# A nanobody against a cyanobacterial nucleotidyltransferase

The surface covered by this binder combines a helical face, rich in aromatic and charged side chains, with neighbouring strands and loops. It belongs to a nucleotidyltransferase family protein from Cyanophyceae, and the sequence shown may be one domain of it. All structures and outcomes here are computed, with binding judged from predicted complexes rather than measured.

Target sequence: MVLTAIAQLAPAYPLVERVYLFGSVTQADRFHTNSDIDVAVEGTDAGTYFAFWRDLERLCFNWIIDLREINTPSHFTETIKQQGELVYERPDLAA

Starting nanobody: QVQLQESGGGLVQPGGSLRLSCTASESISSFFVMGWYRQISGKERELVARIYIDPSATDYSDSVKGRFTITRDNTKNTVYLQMNSLKRGDTAVYYCNARPLSPRVSESIWGQGTQVTVSS

Folding the sequences together gives this model.
């Protein structure tokens, strides 16, 4: 469900460069039916971030999406890129 | 730390009404979205209603459309859920949820829950 939603939405947002899943949704033994879905997005400005977040929640009915912006390098950003699952990359970056 | 306090739950007969309140410990203008979810015993947590703060917009689950209304009062830092024409199937623990208006922090904030029981 969330993978289908990301694949459907991300191409409509030209600023979105990459989308990752992280946290319990990537860990089968830790993900529960009441878990929030942790998603990270790279490349957004503020307007795109909130629009993408709203659209994701509307497509993933009943799930809480915790959307994190990872535009600025940090320990958090590196952890996401190391431990998370890349689920979308803009075609011009995938070369 | 931001806290959410729910109130207004209770026991009501079918067809009755209740109003739930969720009061935040800081201005709700600092949130992207606030809303109500419910946990019916033996079922998964589900969305009831949510309100995006700016620009303002609302979403309702199909099961409550036309019966429940979510509103807000920024001066009281409170979001309300007016529940009309209550049915036995609405019996659940109702939770308030808020997500911060911050591009780098999206951590959900949950209240402790308030029980709504619809019983004849």
């Amino acid at each position: 469900m969330v993978l289908t939603a990301i694949a459907q939405l991300a191409p409509a947002y030209p600023l979105v460069e990459r989308v990752y899943l992280f946290g319990s949704v990537t860990q089968a033994d830790r993900f529960h039916t009441n878990s929030d879905i942790d998603v990270a997005v790279e490349g957004t400005d503020a307007g795109t971030y909130f629009a993408f977040w709203r659209d994701l929640e509307r497509l993933c009915f009943n799930w809480i999406i915790d959307l994190r912006e990872i535009n600025t390098p940090s320990h958090f950003t590196e952890t996401i890129k190391q431990q998370g699952e890349l689920v979308y990359e803009r075609p011009d970056l995938a070369a | 730390q931001v806290q959410l306090q729910e109130s207004g739950g209770g026991l009501v007969q079918p067809g009755g009404s209740l109003r739930l309140s969720c009061t935040a410990s800081e201005s709700i203008s600092s949130f992207f979205v606030m809303g109500w979810y419910r946990q019916i015993s033996g079922k998964e947590r589900e969305l009831v209603a949510r309100i995006y703060i700016d620009p303002s917009a609302t979403d309702y689950s199909d099961s409550v459309k036309g019966r429940f209304t979510i509103t807000r009062d920024n001066t009281k830092n409170t979001v309300y859920l007016q529940m009309n024409s209550l049915k036995r199937g609405d019996t659940a623990v109702y939770y308030c949820n808020a997500r911060p208006l911050s591009p780098r922090v999206s951590e959900s904030i949950w209240g402790q829950g308030t029980q709504v029981t619809v019983s004849s």

Numbering is sequential along each chain and follows no antibody scheme. Each candidate is compared with the parent sequence, the best design up to that point. Edits are always in the binder.

## CDR3 and the target's strands

The first candidate, S106W+S108N in CDR3, scores below the parent sequence. Binder Ser106 packs against target Trp53 and Asp66 and hydrogen-bonds to the backbone of target Leu67, while binder Ser108 bonds to target Asp36. The candidate has no reliable modelled pose, so its contacts are unknown, but tryptophan may be too bulky so near the strand.

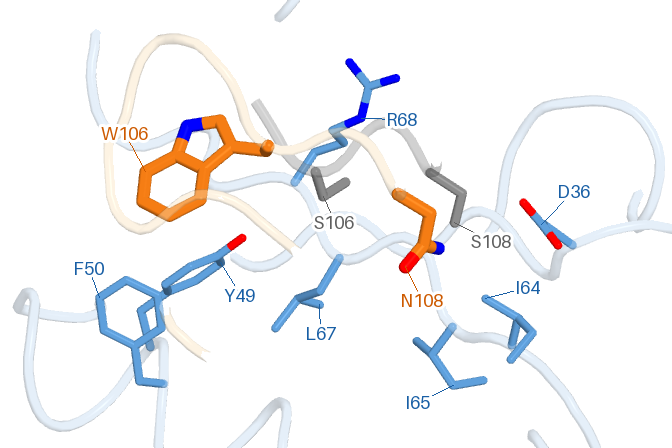
S106W+S108N near target Asp36, Ile64 and Leu67, with old side chains gray, new ones orange and target residues blue. In every panel, a dashed line is a polar contact in that particular model; only those that persist from model to model count as bonds in the text.

F32Q+S106D+S108Y is predicted to be deleterious, and its placement is also uncertain. In CDR1, Phe32 rests on target Phe50, Trp53 and Arg54, a broad surface that glutamine probably covers less well. Aspartate at 106 could also be repelled by target Asp66.

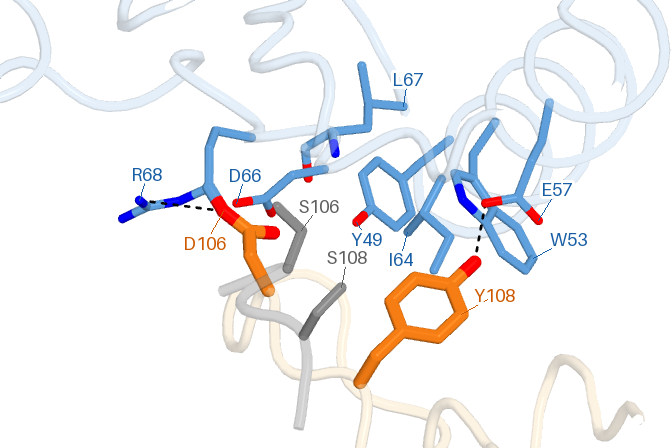
S106D and S108Y near target Trp53, Asp66 and Leu67.

S56A+P100L+V105G is predicted to be neutral. Binder position 56 in CDR2 makes no lasting contact either way, and position 100 in CDR3 only grazes target Trp53. Gly105 trades valine's faint contact with target Arg68 for a backbone hydrogen bond to target Tyr49, and binder Pro55 gains packing on target Arg54. These gains bring no clear net benefit, and the parent sequence is retained.

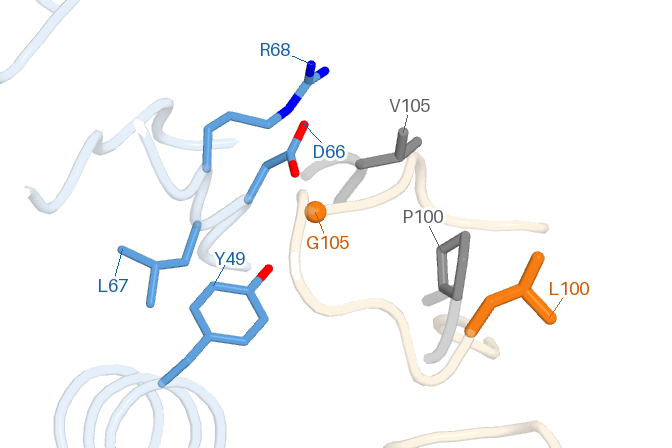
V105G and P100L with target Tyr49, Asp66, Leu67 and Arg68.

## CDR2 and CDR3 along the helical face

Y52S+A57I+V105N is expected to reduce affinity. Binder Tyr52 in CDR2 lies against target Arg54, whereas binder Ala57 and Val105 only brush the target. No dependable pose emerges. Aromatic rings pack well against arginine, so shrinking Tyr52 to serine is a plausible cause, though not an isolated one.

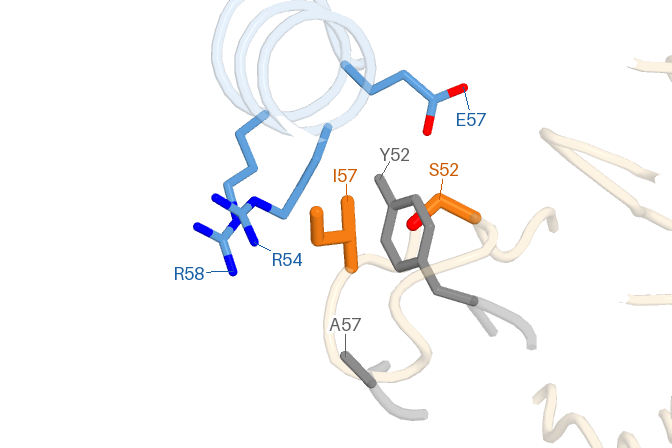
Y52S and A57I beside target Arg54, Glu57 and Arg58.

T58I+P103I scores above the parent sequence. In CDR3, Pro103 packs only on target Tyr49, but Ile103 reaches Ala46, Tyr49, Phe50 and Glu69, a largely nonpolar patch suited to a branched hydrocarbon. Position 58 in CDR2 skims target Arg58 before and after, so Ile103 is the likelier contributor.

Elsewhere, binder Pro55 and Ala57 gain packing on target Arg54 and Arg58, respectively. Binder Arg104 and Ser108 lose their hydrogen bonds to target Arg68 and Asp36, and binder Ser106 stops packing on target Asp66, so these contacts appear dispensable. Both edits are carried forward.

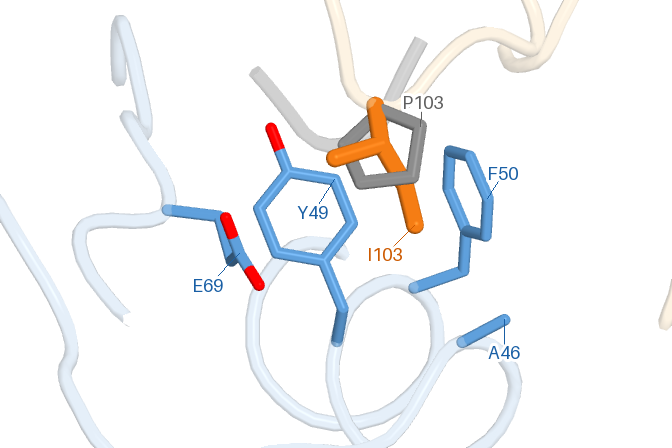
P103I among target Ala46, Tyr49, Phe50 and Glu69.

Y52D+D59Y+R99Y is predicted to be strongly deleterious and cannot be placed with confidence. In the parent sequence, Tyr52 packs on target Arg54 and Arg58 and hydrogen-bonds to target Glu57. Asp59 in CDR2 forms a salt bridge with target Arg58, and Arg99 in CDR3 forms one with target Glu57 while lying against Trp53 and Ile64. The edits remove the ring at 52 and the charges behind both bridges, any of which could matter.

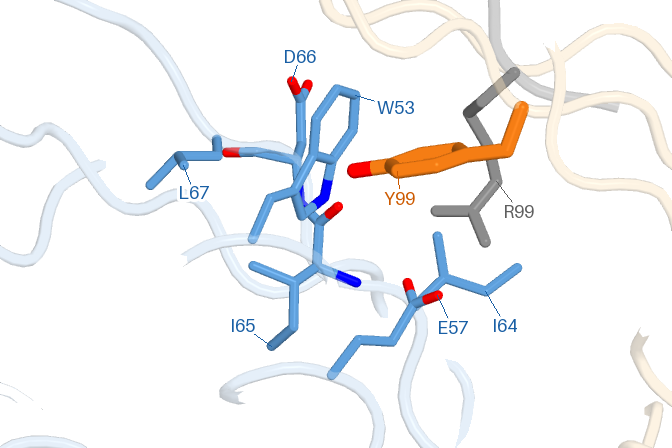
R99Y laid onto the earlier design's pose, near target Trp53, Glu57 and Ile64.

P55Q+D59N+S102R scores far below the parent sequence, again without a trustworthy pose. Glutamine replaces the rigid CDR2 proline that packs on target Arg54, and asparagine keeps the shape of binder Asp59 but lacks the charge that pairs with target Arg58. In CDR3, a long cation replaces Ser102, which sits lightly against target Tyr49 and Phe50. Their separate effects are unresolved.

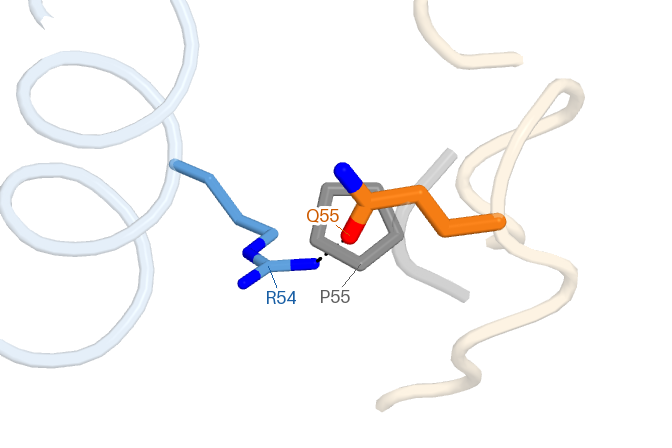
P55Q beside target Arg54.

F32Y+S102T is expected to reduce affinity. The edits add only a hydroxyl to the ring lying on target Phe50, Trp53 and Arg54, and a methyl beside target Tyr49 and Phe50. No convincing pose is available to show why, but one or both sites may have little spare room.

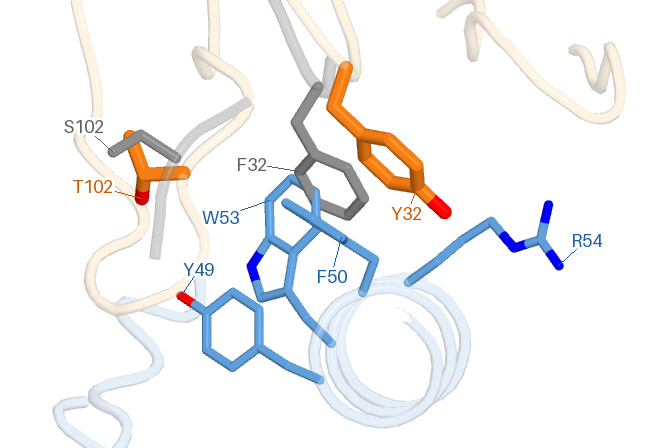
F32Y and S102T near target Tyr49, Phe50, Trp53 and Arg54.

## CDR2 around target Arg54, Glu57 and Arg58

Y52F+D54Y+S56P is predicted to be beneficial. Binder Phe52 gives up tyrosine's hydrogen bond to target Glu57 but packs on Arg54, Glu57 and Arg58. Binder positions 54 and 56 previously had no stable contact. Now Tyr54 packs on target Phe50, and the backbone of Pro56 hydrogen-bonds to target Arg54.

Binder Pro55 also reaches target Phe50, while framework Arg45 loses a backbone hydrogen bond to target Asn34. Wider coverage of the aromatic patch and a stiffer loop could both help. All three edits enter the parent sequence.

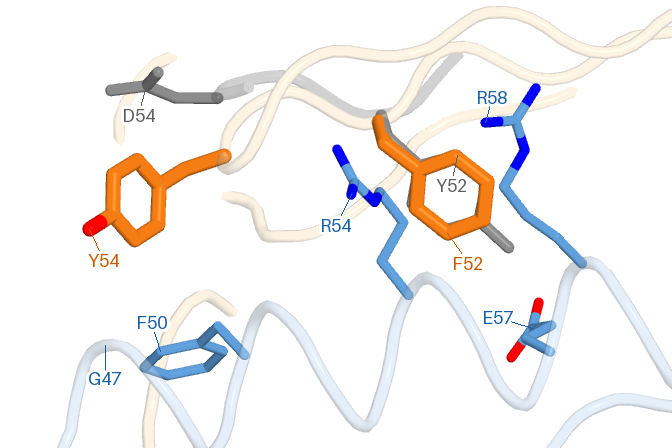
Y52F and D54Y against target Phe50, Arg54, Glu57 and Arg58.

R50Y+F52Y+D59F is expected to reduce affinity sharply and has no well-defined pose. Binder Arg50 in CDR2 forms a salt bridge with target Glu57 and hydrogen-bonds to the backbones of target Glu57 and Phe61. Uncharged rings can replace neither that bridge nor the one from binder Asp59 to target Arg58. Since earlier parent sequences accommodate Tyr52, the lost charges are the stronger suspects.

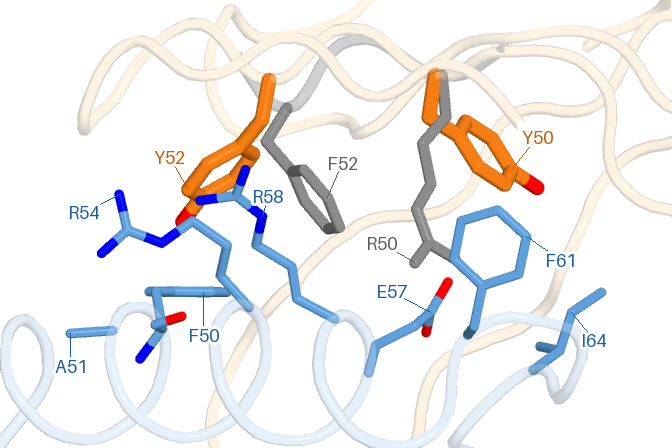
F52Y and R50Y laid onto the earlier design's pose, near target Arg54, Glu57, Arg58 and Phe61.

## The CDR loops around target Phe50 and Trp53

S29D+P100I scores far above the parent sequence. Position 29 in CDR1 has no persistent target contact as either residue, and Ile100 in CDR3 only grazes target Trp53, as proline does. The contacts do not explain the gain, although a change in loop shape or overall charge is possible. Both edits are kept.

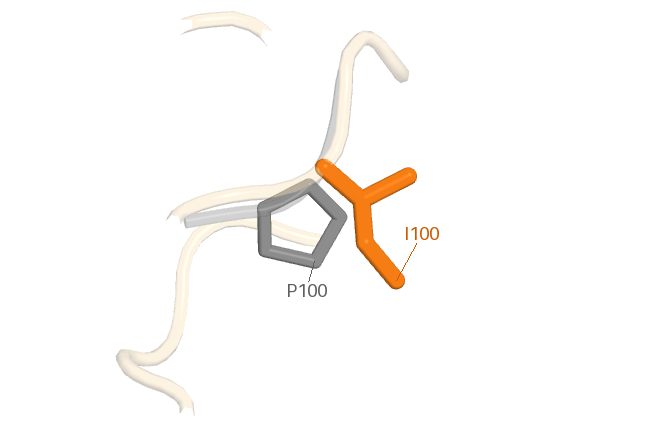
P100I, with no target residue close enough to be drawn.

R99D+S106K is predicted to be highly deleterious and yields no reliable pose. Aspartate at binder 99 turns the salt bridge with target Glu57 into a likely repulsion and shortens the side chain that covers target Trp53 and Ile64. Binder Ser106 by now packs on target Trp53 and hydrogen-bonds to target Asp66. Lysine could in principle pair with that acid but may not fit.

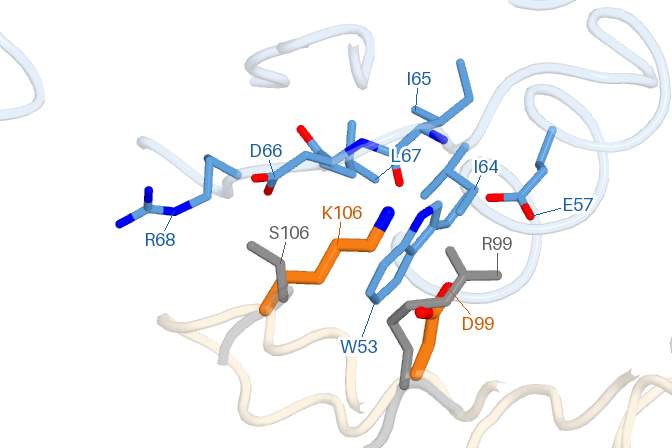
S106K and R99D laid onto the earlier design's pose, near target Trp53, Glu57, Ile64 and Asp66.

I58A+S102I scores well below the parent sequence, with an unresolved pose. Binder Ile58 only skims target Arg58, and binder Ser102 lightly meets target Tyr49, Phe50 and Trp53, so lost contacts explain little. Arginine, threonine and isoleucine at 102 all occur in lower-scoring candidates, which suggests a need for a small residue, although each comes with other edits.

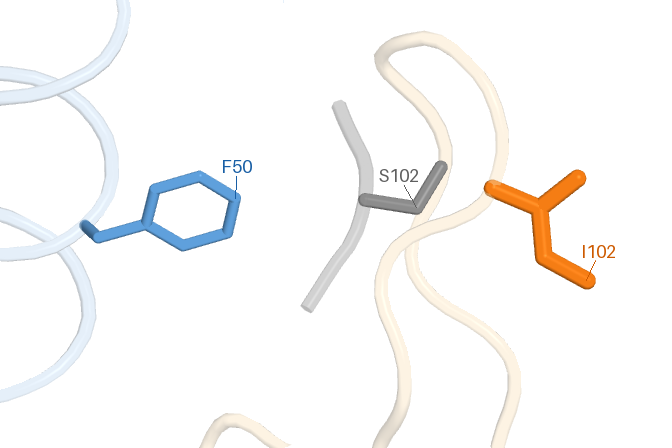
S102I laid onto the earlier design's pose, beside target Phe50.

P55H+I100L is expected to reduce affinity greatly, and its binding arrangement is uncertain. Binder Pro55 now nestles against target Phe50, Ala51 and Arg54, with a backbone hydrogen bond to Arg54. Histidine is larger and releases proline's backbone constraint. Leucine at the peripheral position 100 appears in an earlier neutral candidate, which points toward P55H, though the unexplained gain with S29D+P100I leaves room for doubt.

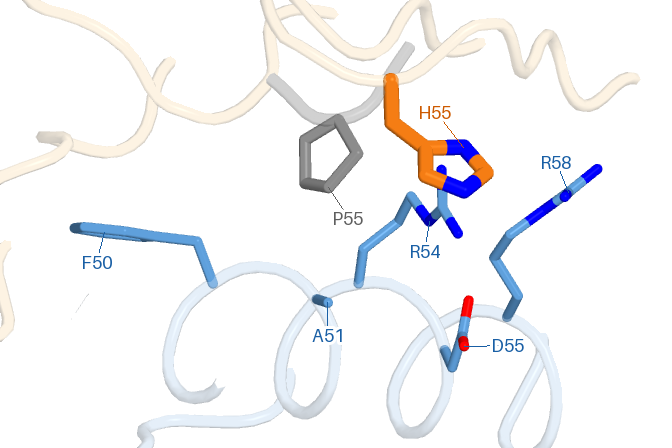
P55H laid onto the earlier design's pose, near target Phe50, Ala51 and Arg54.

F32S+S106P scores far below the parent sequence. Binder Ser32 retains packing on target Trp53 but loses Phe50 and Arg54. Binder Pro106 lacks serine's hydrogen bond to target Asp66 and its packing on Trp53, making only faint contact with target Tyr49, Asp66 and Leu67. Binder Val33 gains packing on target Trp53, but binder Pro55 loses target Phe50 and Ala51, and binder Ala57 loses target Arg58. The loosening thus appears to spread into CDR2.

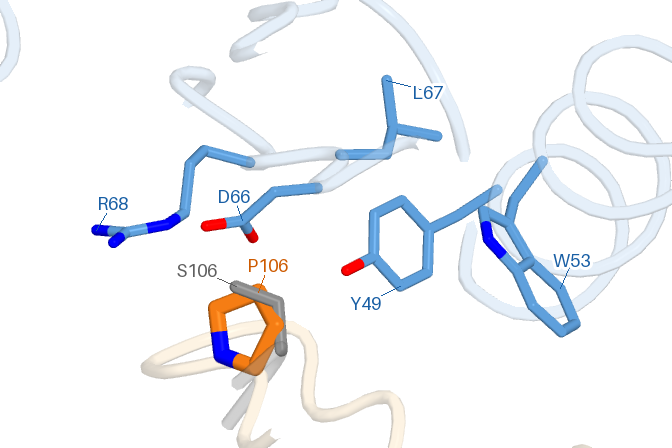
S106P near target Tyr49, Trp53, Asp66 and Leu67.

F52W+L101V is predicted to be strongly deleterious. Binder Trp52 still packs on target Arg54, Glu57 and Arg58, and Val101 in CDR3 meets target Phe50 as leucine does. The losses fall on neighbours: binder Arg50 no longer packs on target Glu57 or bonds to its backbone, and binder Ala57 leaves target Arg58. The larger ring may be displacing them.

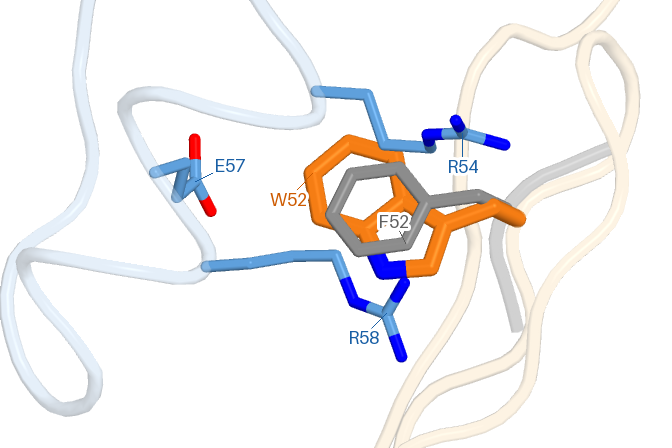
F52W against target Arg54, Glu57 and Arg58.

F52W+Y54I likewise scores far below the parent sequence. Binder Trp52 keeps the same partners, but Ile54 fails to hold tyrosine's contact with target Phe50, which binder Ile103 also loses. Binder Ser106 gains packing on target Asp66. Once more, binder Arg50 and Ala57 lose their packing on target Glu57 and Arg58. This repetition supports crowding by tryptophan, although F52W is never tested alone.

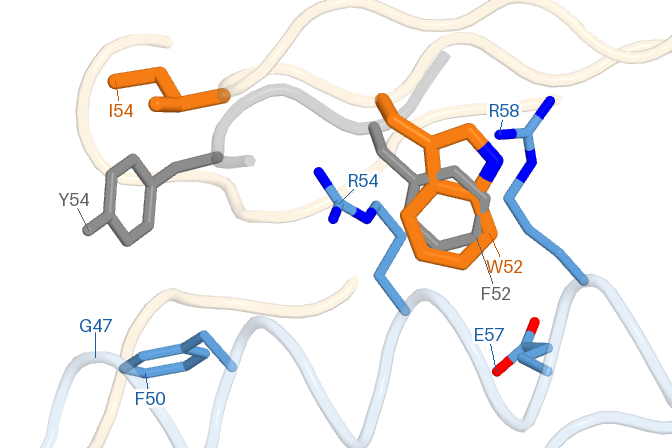
F52W and Y54I near target Phe50, Arg54, Glu57 and Arg58.

## The interface as a whole

The best design carries S29D+Y52F+D54Y+S56P+T58I+P100I+P103I. It scores far above the starting nanobody, and its predicted interface is moderately confident.

Final nanobody: QVQLQESGGGLVQPGGSLRLSCTASESIDSFFVMGWYRQISGKERELVARIFIYPPAIDYSDSVKGRFTITRDNTKNTVYLQMNSLKRGDTAVYYCNARILSIRVSESIWGQGTQVTVSS

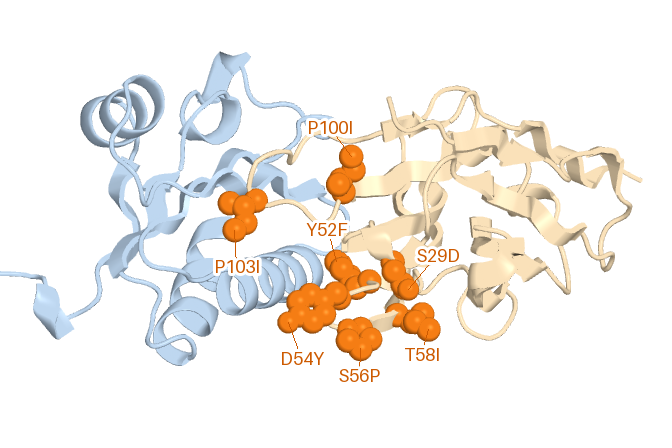
The whole final complex, with the target pale blue, the binder pale orange and side chains that differ from the start as orange spheres.

Because the edits come in groups, preferences at single positions are inferences. The predictions favor nonpolar and aromatic cover over target Tyr49, Phe50 and Trp53, supplied by binder Phe32, Tyr54, Pro55, Leu101 and Ile103. Beside that patch they favor matched charges, with binder Arg50 and Arg99 facing target Glu57 and binder Asp59 facing target Arg58. A phenylalanine-sized ring at binder 52 and prolines at 55 and 56 suit the region around target Arg54.

Small serines are favored at binder 102 and 106, the latter offering a hydroxyl to target Asp66. Binder Asp29, Ile58 and Ile100 are worth retaining, though contacts do not account for their value. The unedited framework completes the interface, with Tyr37 and Trp110 on target Ile64, Leu47 and Ser61 on target Phe61, and Glu44 on target Thr33 and Asn34.

The predictions argue against removing or reversing the paired charges, replacing binder Phe32 or Pro55, enlarging the serines at 102 and 106, and placing either tryptophan or a small polar residue at 52.